Scientist: The target is an MmcQ/YjbR family DNA-binding protein from bacteria, and the binder is a 69-residue minibinder.

Target sequence: MTPNDVRKLALSLPEAEEQAHFDKPSFRVRGKIFATLWEKEKRAVLKLSLEEQEAFVKLQPEVFAVTPWGHQGWTSVELARVDRALLGKLLVEAWRRIAPKRVVAAWDAAHPRAPAK

Starting binder sequence: SDEELDDYEIMYGLEYMRSLIFAFKNGETEETIKKAEITIKSTKKKPKNKIYREGRKMAEKILKEVKAQ

Here is the predicted structure of the unmutated complex.
Amino acid sequence: MTPNDVRKLALSLPEAEEQAHFDKPSFRVRGKIFATLWEKEKRAVLKLSLEEQEAFVKLQPEVFAVTPWGHQGWTSVELARVDRALLGKLLVEAWRRIAPKRVVAAWDAAHPRAPAK
Amino acid sequence: SDEELDDYEIMYGLEYMRSLIFAFKNGETEETIKKAEITIKSTKKKPKNKIYREGRKMAEKILKEVKAQ
């Protein structure tokens, strides 16, 4: 995946907006960040659950890393190595954690199965 | 609470502000101006946050000092 692939996917989610966070692109719902892009490094940073972060860092350490601020699940993802479908699911989950519940419920009803790719 | 200020947004902002200080101390004038202006712009988005308020004041002071040289 590329940083622009992540941007397109993040902005496809309801109420998602792109806003700079200092020198990095960030993706937000109602001002709350669910992901950032590190375009030069070709990485994305997403909030995972602590359980997800532990599992992915253990199972795929070449793809997933704990950020220096990772005690709340903020996880760095190597975009060149990550499975595209997995990152898509993780990005939706990060958005789901911060979006309003009615918005999430409507989205879930319209997306009972993730598309292949 | 102050632990809610411990999210990635605040912590990355602190690292960016440190990089502004380092650019200023190293005499990197163009980089210092750029980082100070970005810091001021970004910290205005949370005007009541203590960390952002202090960082904005610092960035404004650095910007004034660099322009006076």

Colleague: Nothing here has been measured in a lab: the structures and the effects on binding are all computed. Each design is compared with the best one so far, the reference, which for now is the starting binder.

Scientist: Take Y16→V first, in the binder's helix 1. What does that mutation do?

Colleague: Computed binding goes down by a wide margin, so the reference stays as it is. Y16 packs against the target's loop residues F22 and D23. The model gives no dependable placement for V16, so its new contacts can't be read. A likely reason is that valine is smaller and has no aromatic ring to set against F22.

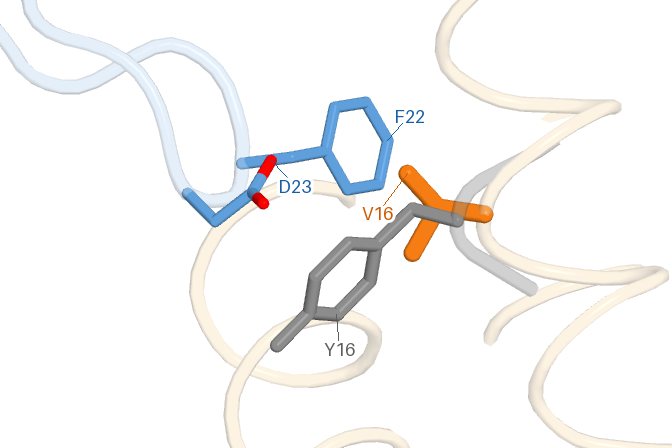
Y16→V in close-up, with the old side chain gray, the new one orange, and target residues F22 and D23 blue. In every panel, a dashed line is a polar contact in that particular model; only those that persist from model to model count as bonds in the text.

Scientist: Next is S42→W, in the binder's helix 2. How does it fare?

Colleague: It comes out behind in the prediction, and the reference is kept. S42 is small and polar; its side chain hydrogen-bonds to the backbone of the target's F22 and also touches that residue. Where W42 would sit is uncertain. Tryptophan is bulky and mostly nonpolar, so it is probably a poor stand-in for that small polar contact.

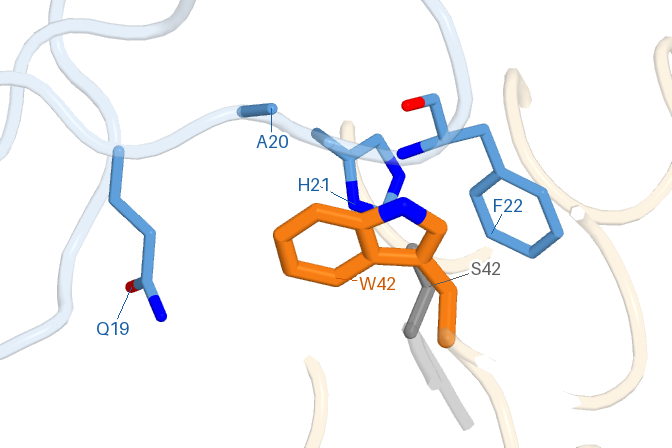
S42→W in close-up, with target residues Q19, A20, H21 and F22.

Scientist: And I38→F, also in helix 2?

Colleague: This mutation is predicted to weaken binding, and the reference doesn't change. I38 lies against F22 of the target. The new side chain isn't placed reliably, so the contacts can't settle the reason. Both residues are nonpolar, which leaves the larger size and flat shape of phenylalanine as the likelier problem.

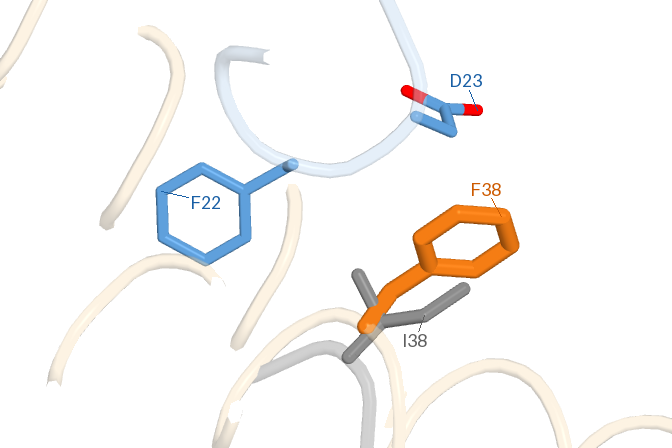
I38→F in close-up, with target residues F22 and D23.

Scientist: Y8→E puts a negative charge near the start of helix 1. What happens?

Colleague: Computed binding stays about level, so the reference is retained. Y8 packs on the target's T36, V45, W69 and W74 and hydrogen-bonds to T36 and W38. E8 keeps only W74 from that set, but gains a salt bridge with the target's K47. The whole pose shifts too: the binder's Y12 leaves H21 and F22 for I33 and T36. The new charge pairing may offset the lost aromatic contacts, though in a different arrangement.

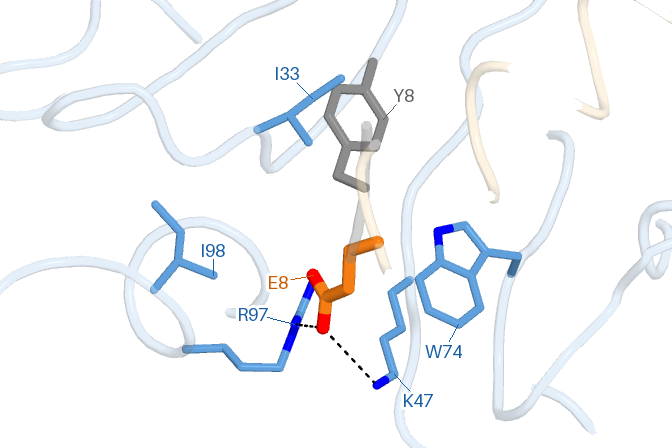
Y8→E in close-up, the old binder laid onto the new pose, with target residues I33, K47, W74, R97 and I98.

Scientist: Back at position 42, what about S42→K?

Colleague: It falls far behind in the prediction, and the reference still carries S42. The serine's hydrogen bond to the F22 backbone is the contact at stake, and the model can't say with confidence what K42 does instead. Lysine brings a positive charge to a stretch of target that already holds K24 and R28, so repulsion is a plausible cause.

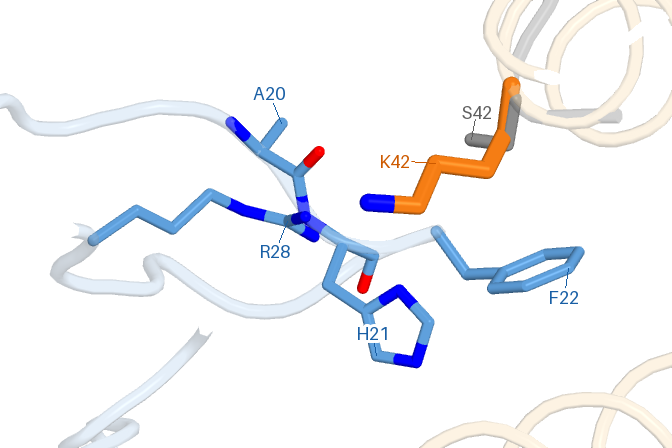
S42→K in close-up, the variant laid onto the earlier design's pose, with target residues A20, H21, F22 and R28.

Scientist: Now two mutations together: Y16→F in helix 1 and R53→K in helix 3.

Colleague: The pair is predicted to strengthen binding, so both mutations enter the reference. F16 packs on F22 and D23 just as Y16 does, while position 53 has no steady target contact before or after. Y12 loses its contact with F22. These contacts don't explain the gain, and nothing separates the two mutations. They do show that an aromatic ring without the hydroxyl can hold position 16.

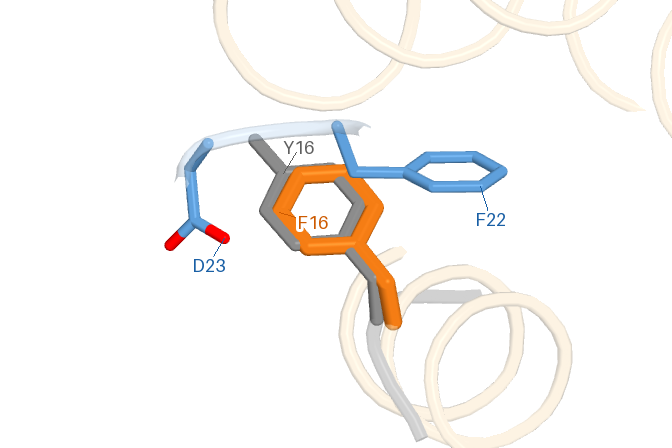
Y16→F in close-up, with target residues F22 and D23.

Scientist: With F16 in the reference, what do E9→R and F16→Y do together?

Colleague: Computed binding drops sharply, and the reference keeps E9 and F16. E9 forms a salt bridge with the target's R28, packs on H21 and I33, and makes a hydrogen bond to H21 through its own backbone. Neither new side chain is placed with confidence. Arginine at 9 would put like charges face to face at R28, a probable cause, though the change at 16 can't be ruled out.

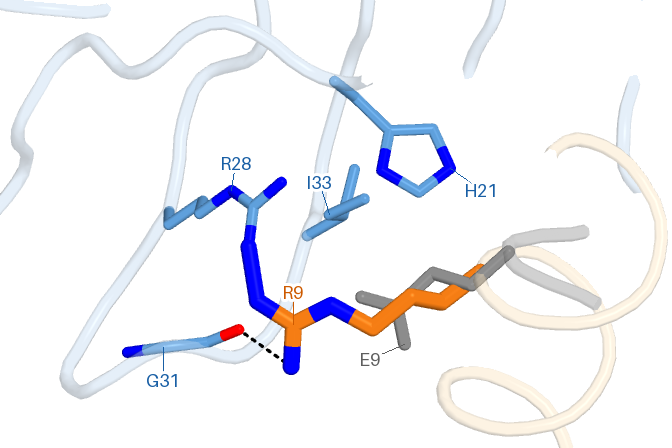
E9→R in close-up, with target residues H21, R28, G31 and I33.

Scientist: E15→R is another charge reversal in helix 1. Where does it land?

Colleague: Far behind the reference in the prediction, so E15 remains. That residue makes only light contact with the target's W69, and the position of R15 is unresolved. So small a contact doesn't account for so large a drop, and the reason stays open.

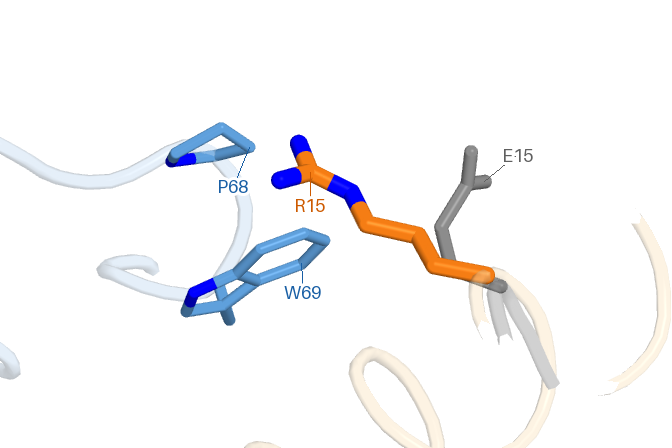
E15→R in close-up, the variant laid onto the earlier design's pose, with target residues P68 and W69.

Scientist: What about D7→S with Y8→L, side by side at the start of helix 1?

Colleague: The pair is predicted to weaken binding severely, and it isn't carried forward. S7 does well on paper: it packs on W69 and Q72 and hydrogen-bonds to both, where D7 packs on Q72 and bonds to W74. L8 still packs on T36, W69 and W74, but loses I33, V45 and the hydrogen bonds Y8 makes to T36 and W38. Leucine has neither ring nor hydroxyl, which may be the larger cost, though the mutations aren't tested apart.

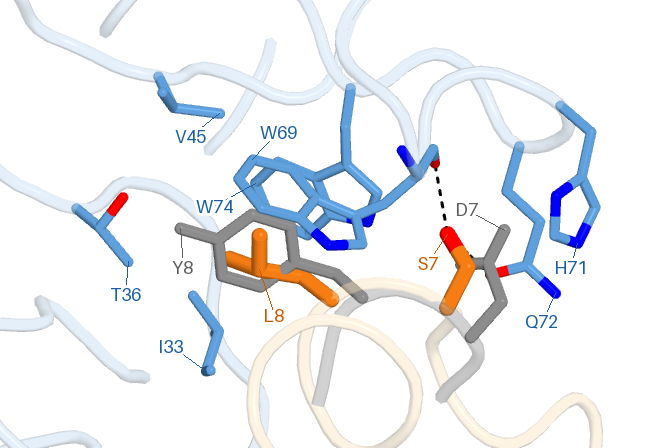
D7→S and Y8→L in close-up, with target residues I33, T36, V45, W69, H71, Q72 and W74.

Scientist: Then Y8→R together with G13→A?

Colleague: Computed binding falls a long way, so Y8 and G13 both stay. Y8 fills a largely aromatic patch, while G13 only grazes H21 and F22. Neither replacement has a trustworthy position. An arginine at 8 would bring positive charge near K47, the lysine that E8 pairs with, so repulsion may contribute; the share due to G13→A is unknown.

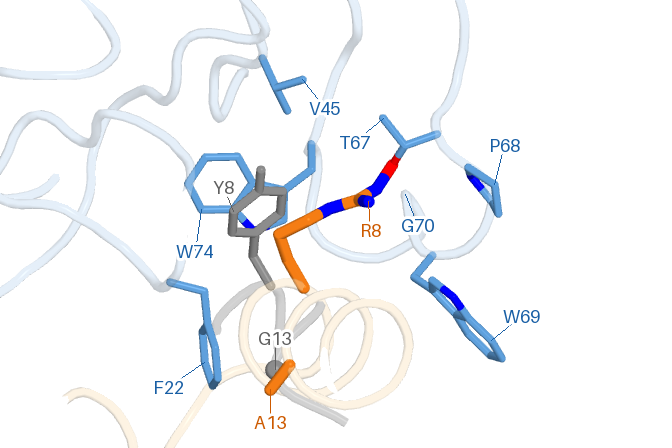
Y8→R and G13→A in close-up, with target residues F22, V45, T67, P68, W69, G70 and W74.

Scientist: M11→G strips a whole side chain from helix 1. What is the result?

Colleague: It comes out far ahead in the prediction, and G11 joins the reference. M11 packs on the target's W69; G11 hardly meets it. The gain therefore comes despite a lost contact, and the contact list doesn't explain it. One possibility is that methionine is too bulky beside W69. Glycine usually makes a helix less stable, so the result is not a general rule.

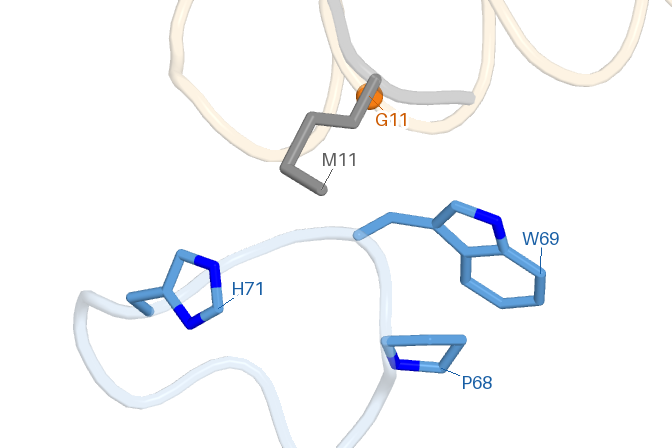
M11→G in close-up, with target residues P68, W69 and H71.

Scientist: How about S42→E, on that new reference?

Colleague: Computed binding goes up, and E42 is carried forward. The glutamate keeps the side-chain hydrogen bond to the F22 backbone and the packing on F22, then adds packing and a hydrogen bond to H21. Some neighbors give ground: D6 leaves W74, T43 leaves F22 and K45 leaves Q19. A longer side chain with a negative charge seems to suit this basic stretch, in contrast to lysine.

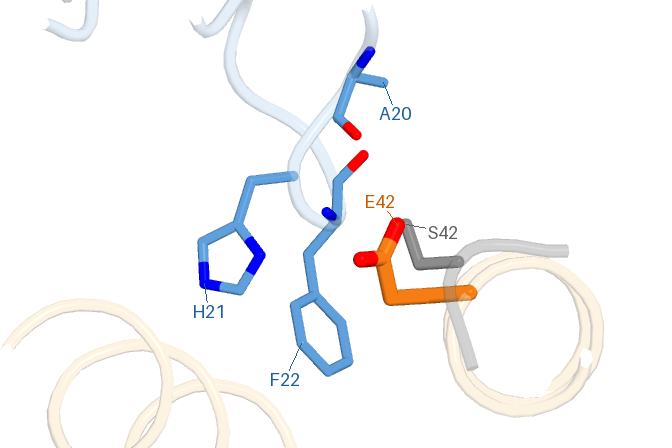
S42→E in close-up, with target residues A20, H21 and F22.

Scientist: D7→L and K45→L put leucine in helices 1 and 2. What do they do?

Colleague: They come out behind in the prediction, so the reference is unchanged. D7 loses its hydrogen bond to W74, and L7 packs on W69 instead; K45 loses its bond to the A20 backbone, and L45 packs on Q19. Y8 also gives up I33, T36 and its bond to W38. New salt bridges, D6 with K47 and E42 with R28, don't make up for this. Leucine can't replace polar side-chain bonds, a likely factor at either site.

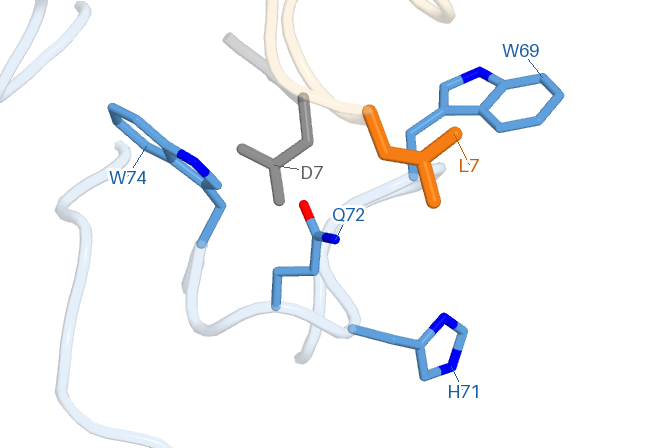
D7→L in close-up, with target residues W69, H71, Q72 and W74.

Scientist: Consider Y12→L with F16→L, both in helix 1.

Colleague: Computed binding drops heavily, and both aromatics stay in the reference. L12 still packs on H21, K24 and W38, but loses W69 and the hydrogen bond to D23. L16 touches the same F22 and D23 as F16. Nearby, M17 and T39 let go of F22, and E42 loses its bond to H21. Two aromatic rings disappear at once, probably a real loss here, but the pair can't be split.

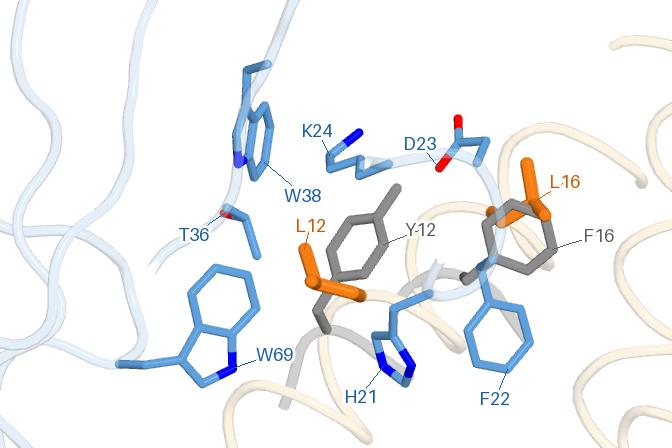
Y12→L and F16→L in close-up, with target residues H21, F22, D23, K24, T36, W38 and W69.

Scientist: And Y12→L with Y52→F, the latter in helix 3?

Colleague: The prediction puts it behind, though less drastically than the previous pair, and the reference holds. Position 12 again loses W69 and the bond to D23. F52 keeps Y52's packing on F22 and adds H21, while D6 gains a salt bridge with K47. Leucine's lack of a ring and hydroxyl at 12 is a reasonable suspect, since F52 loses no listed contact.

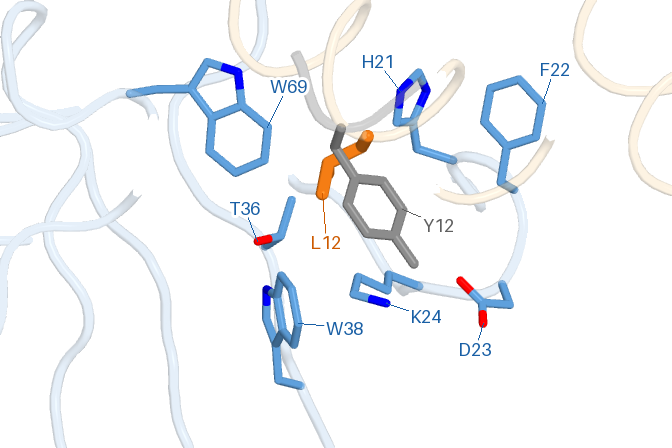
Y12→L in close-up, with target residues H21, F22, D23, K24, T36, W38 and W69.

Scientist: Y8→H keeps a ring at position 8. Is that enough?

Colleague: Not in the prediction: computed binding goes down, and Y8 stays. H8 still packs on T36, V45, W69 and W74 and bonds to T36, with a new bond to W69. It loses I33 and the bond to W38. Histidine's ring is smaller and more polar, so it probably fills this patch less well.

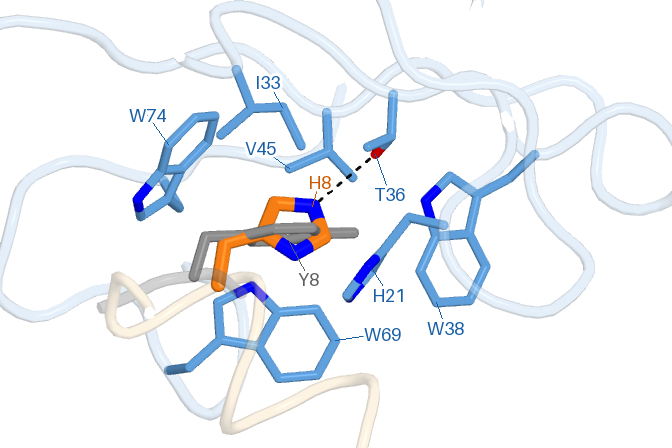
Y8→H in close-up, with target residues H21, I33, T36, W38, V45, W69 and W74.

Scientist: What does D6→P do, in the loop before helix 1?

Colleague: It is predicted to weaken binding greatly, so D6 is kept. D6 itself only brushes I33 and W74. With P6, the backbones of residues 6 and 8 both bond to Q72, but Y8 loses its bond to W38, T39 its packing on F22, and E42 its bond to H21. Proline's rigid ring restricts the chain, which may disturb the contacts that follow.

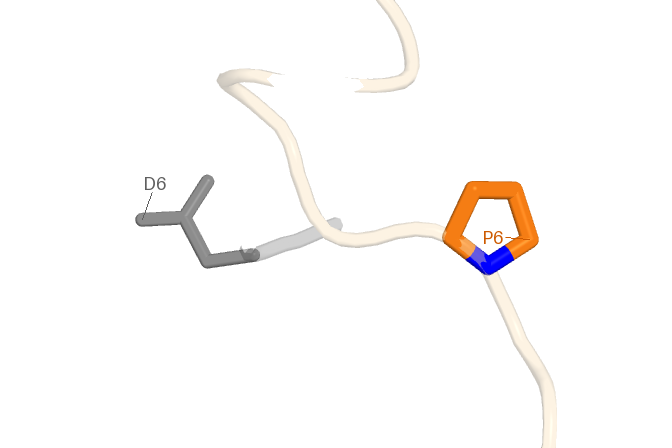
D6→P in close-up, the old binder laid onto the new pose, with no target residue near enough to be drawn.

Scientist: Y12→R, on its own?

Colleague: Computed binding falls steeply, and the reference keeps Y12. The tyrosine packs on H21, K24, W38 and W69 and hydrogen-bonds to D23. R12 has no reliable placement. Arginine gives up the aromatic ring and adds a positive charge near K24, and either could hurt.

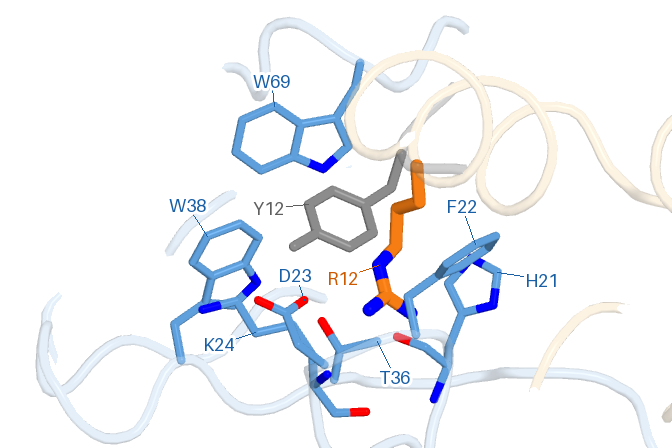
Y12→R in close-up, the variant laid onto the earlier design's pose, with target residues H21, F22, D23, K24, T36, W38 and W69.

Scientist: Then the opposite charge: Y12→D, together with F16→Y?

Colleague: This pair also lands far behind in the prediction, leaving the reference as it was. D12 gains a salt bridge with K24 and a hydrogen bond to H21, but loses W38, W69 and the bond to D23. Y16 keeps F16's contacts, while E9 and E42 each lose a bond to H21. Pairing with K24 evidently doesn't make up for everything lost; the missing ring at 12 is a likely part of it.

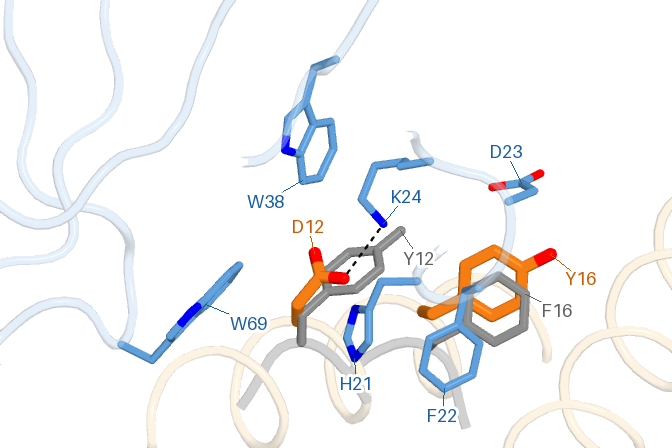
Y12→D and F16→Y in close-up, with target residues H21, F22, D23, K24, W38 and W69.

Scientist: Which design is the overall best, then?

Colleague: The one carrying Y16→F, R53→K, M11→G and S42→E. Its computed binding is far ahead of the starting binder's, and its interface is modelled with confidence. Whether it binds in reality is unknown.

Final binder sequence: SDEELDDYEIGYGLEFMRSLIFAFKNGETEETIKKAEITIKETKKKPKNKIYKEGRKMAEKILKEVKAQ

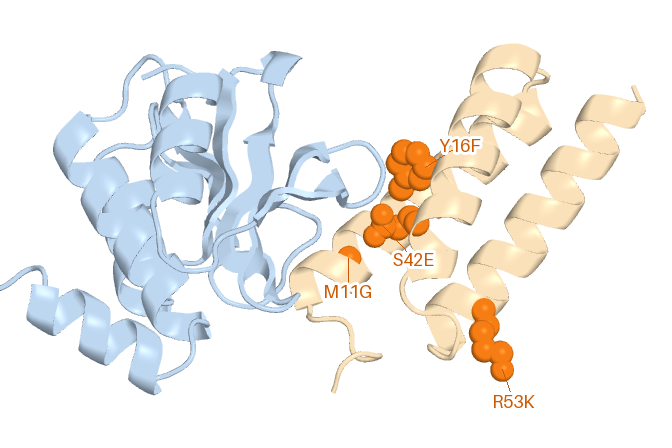
The whole final complex, target pale blue and binder pale orange, with the side chains that differ from the start as orange spheres.

Scientist: So what does this target want from a binder?

Colleague: The predictions favor aromatic side chains along helix 1. Position 8 is best as tyrosine, packed among I33, T36, V45, W69 and W74 and bonded to T36 and W38. Glutamate there comes out level, but only in a shifted pose. Position 12 also favors tyrosine, which reaches H21, K24, W38 and W69 and bonds to D23; every replacement tried is predicted to be worse. Position 16 wants an aromatic ring against F22. Phenylalanine is in the best design, but its edge over tyrosine is never isolated.

Negative charge suits two places. E9 pairs with R28, and E42 reaches H21 while holding the F22 backbone. Lysine at 42 is strongly disfavored, and tryptophan there is also worse. Arginine does badly wherever it is introduced, at 8, 9, 12 and 15, although at 8 and 9 other mutations came along.

Elsewhere, I38 seems better left as it is than enlarged to phenylalanine. D7 and K45 offer polar bonds that leucine can't make, though those two were only changed together. Proline at 6 is best avoided.

Finally, more contact isn't always better. Glycine at 11 gives the largest single gain in the prediction while touching W69 less, so a bulky side chain there is worth questioning.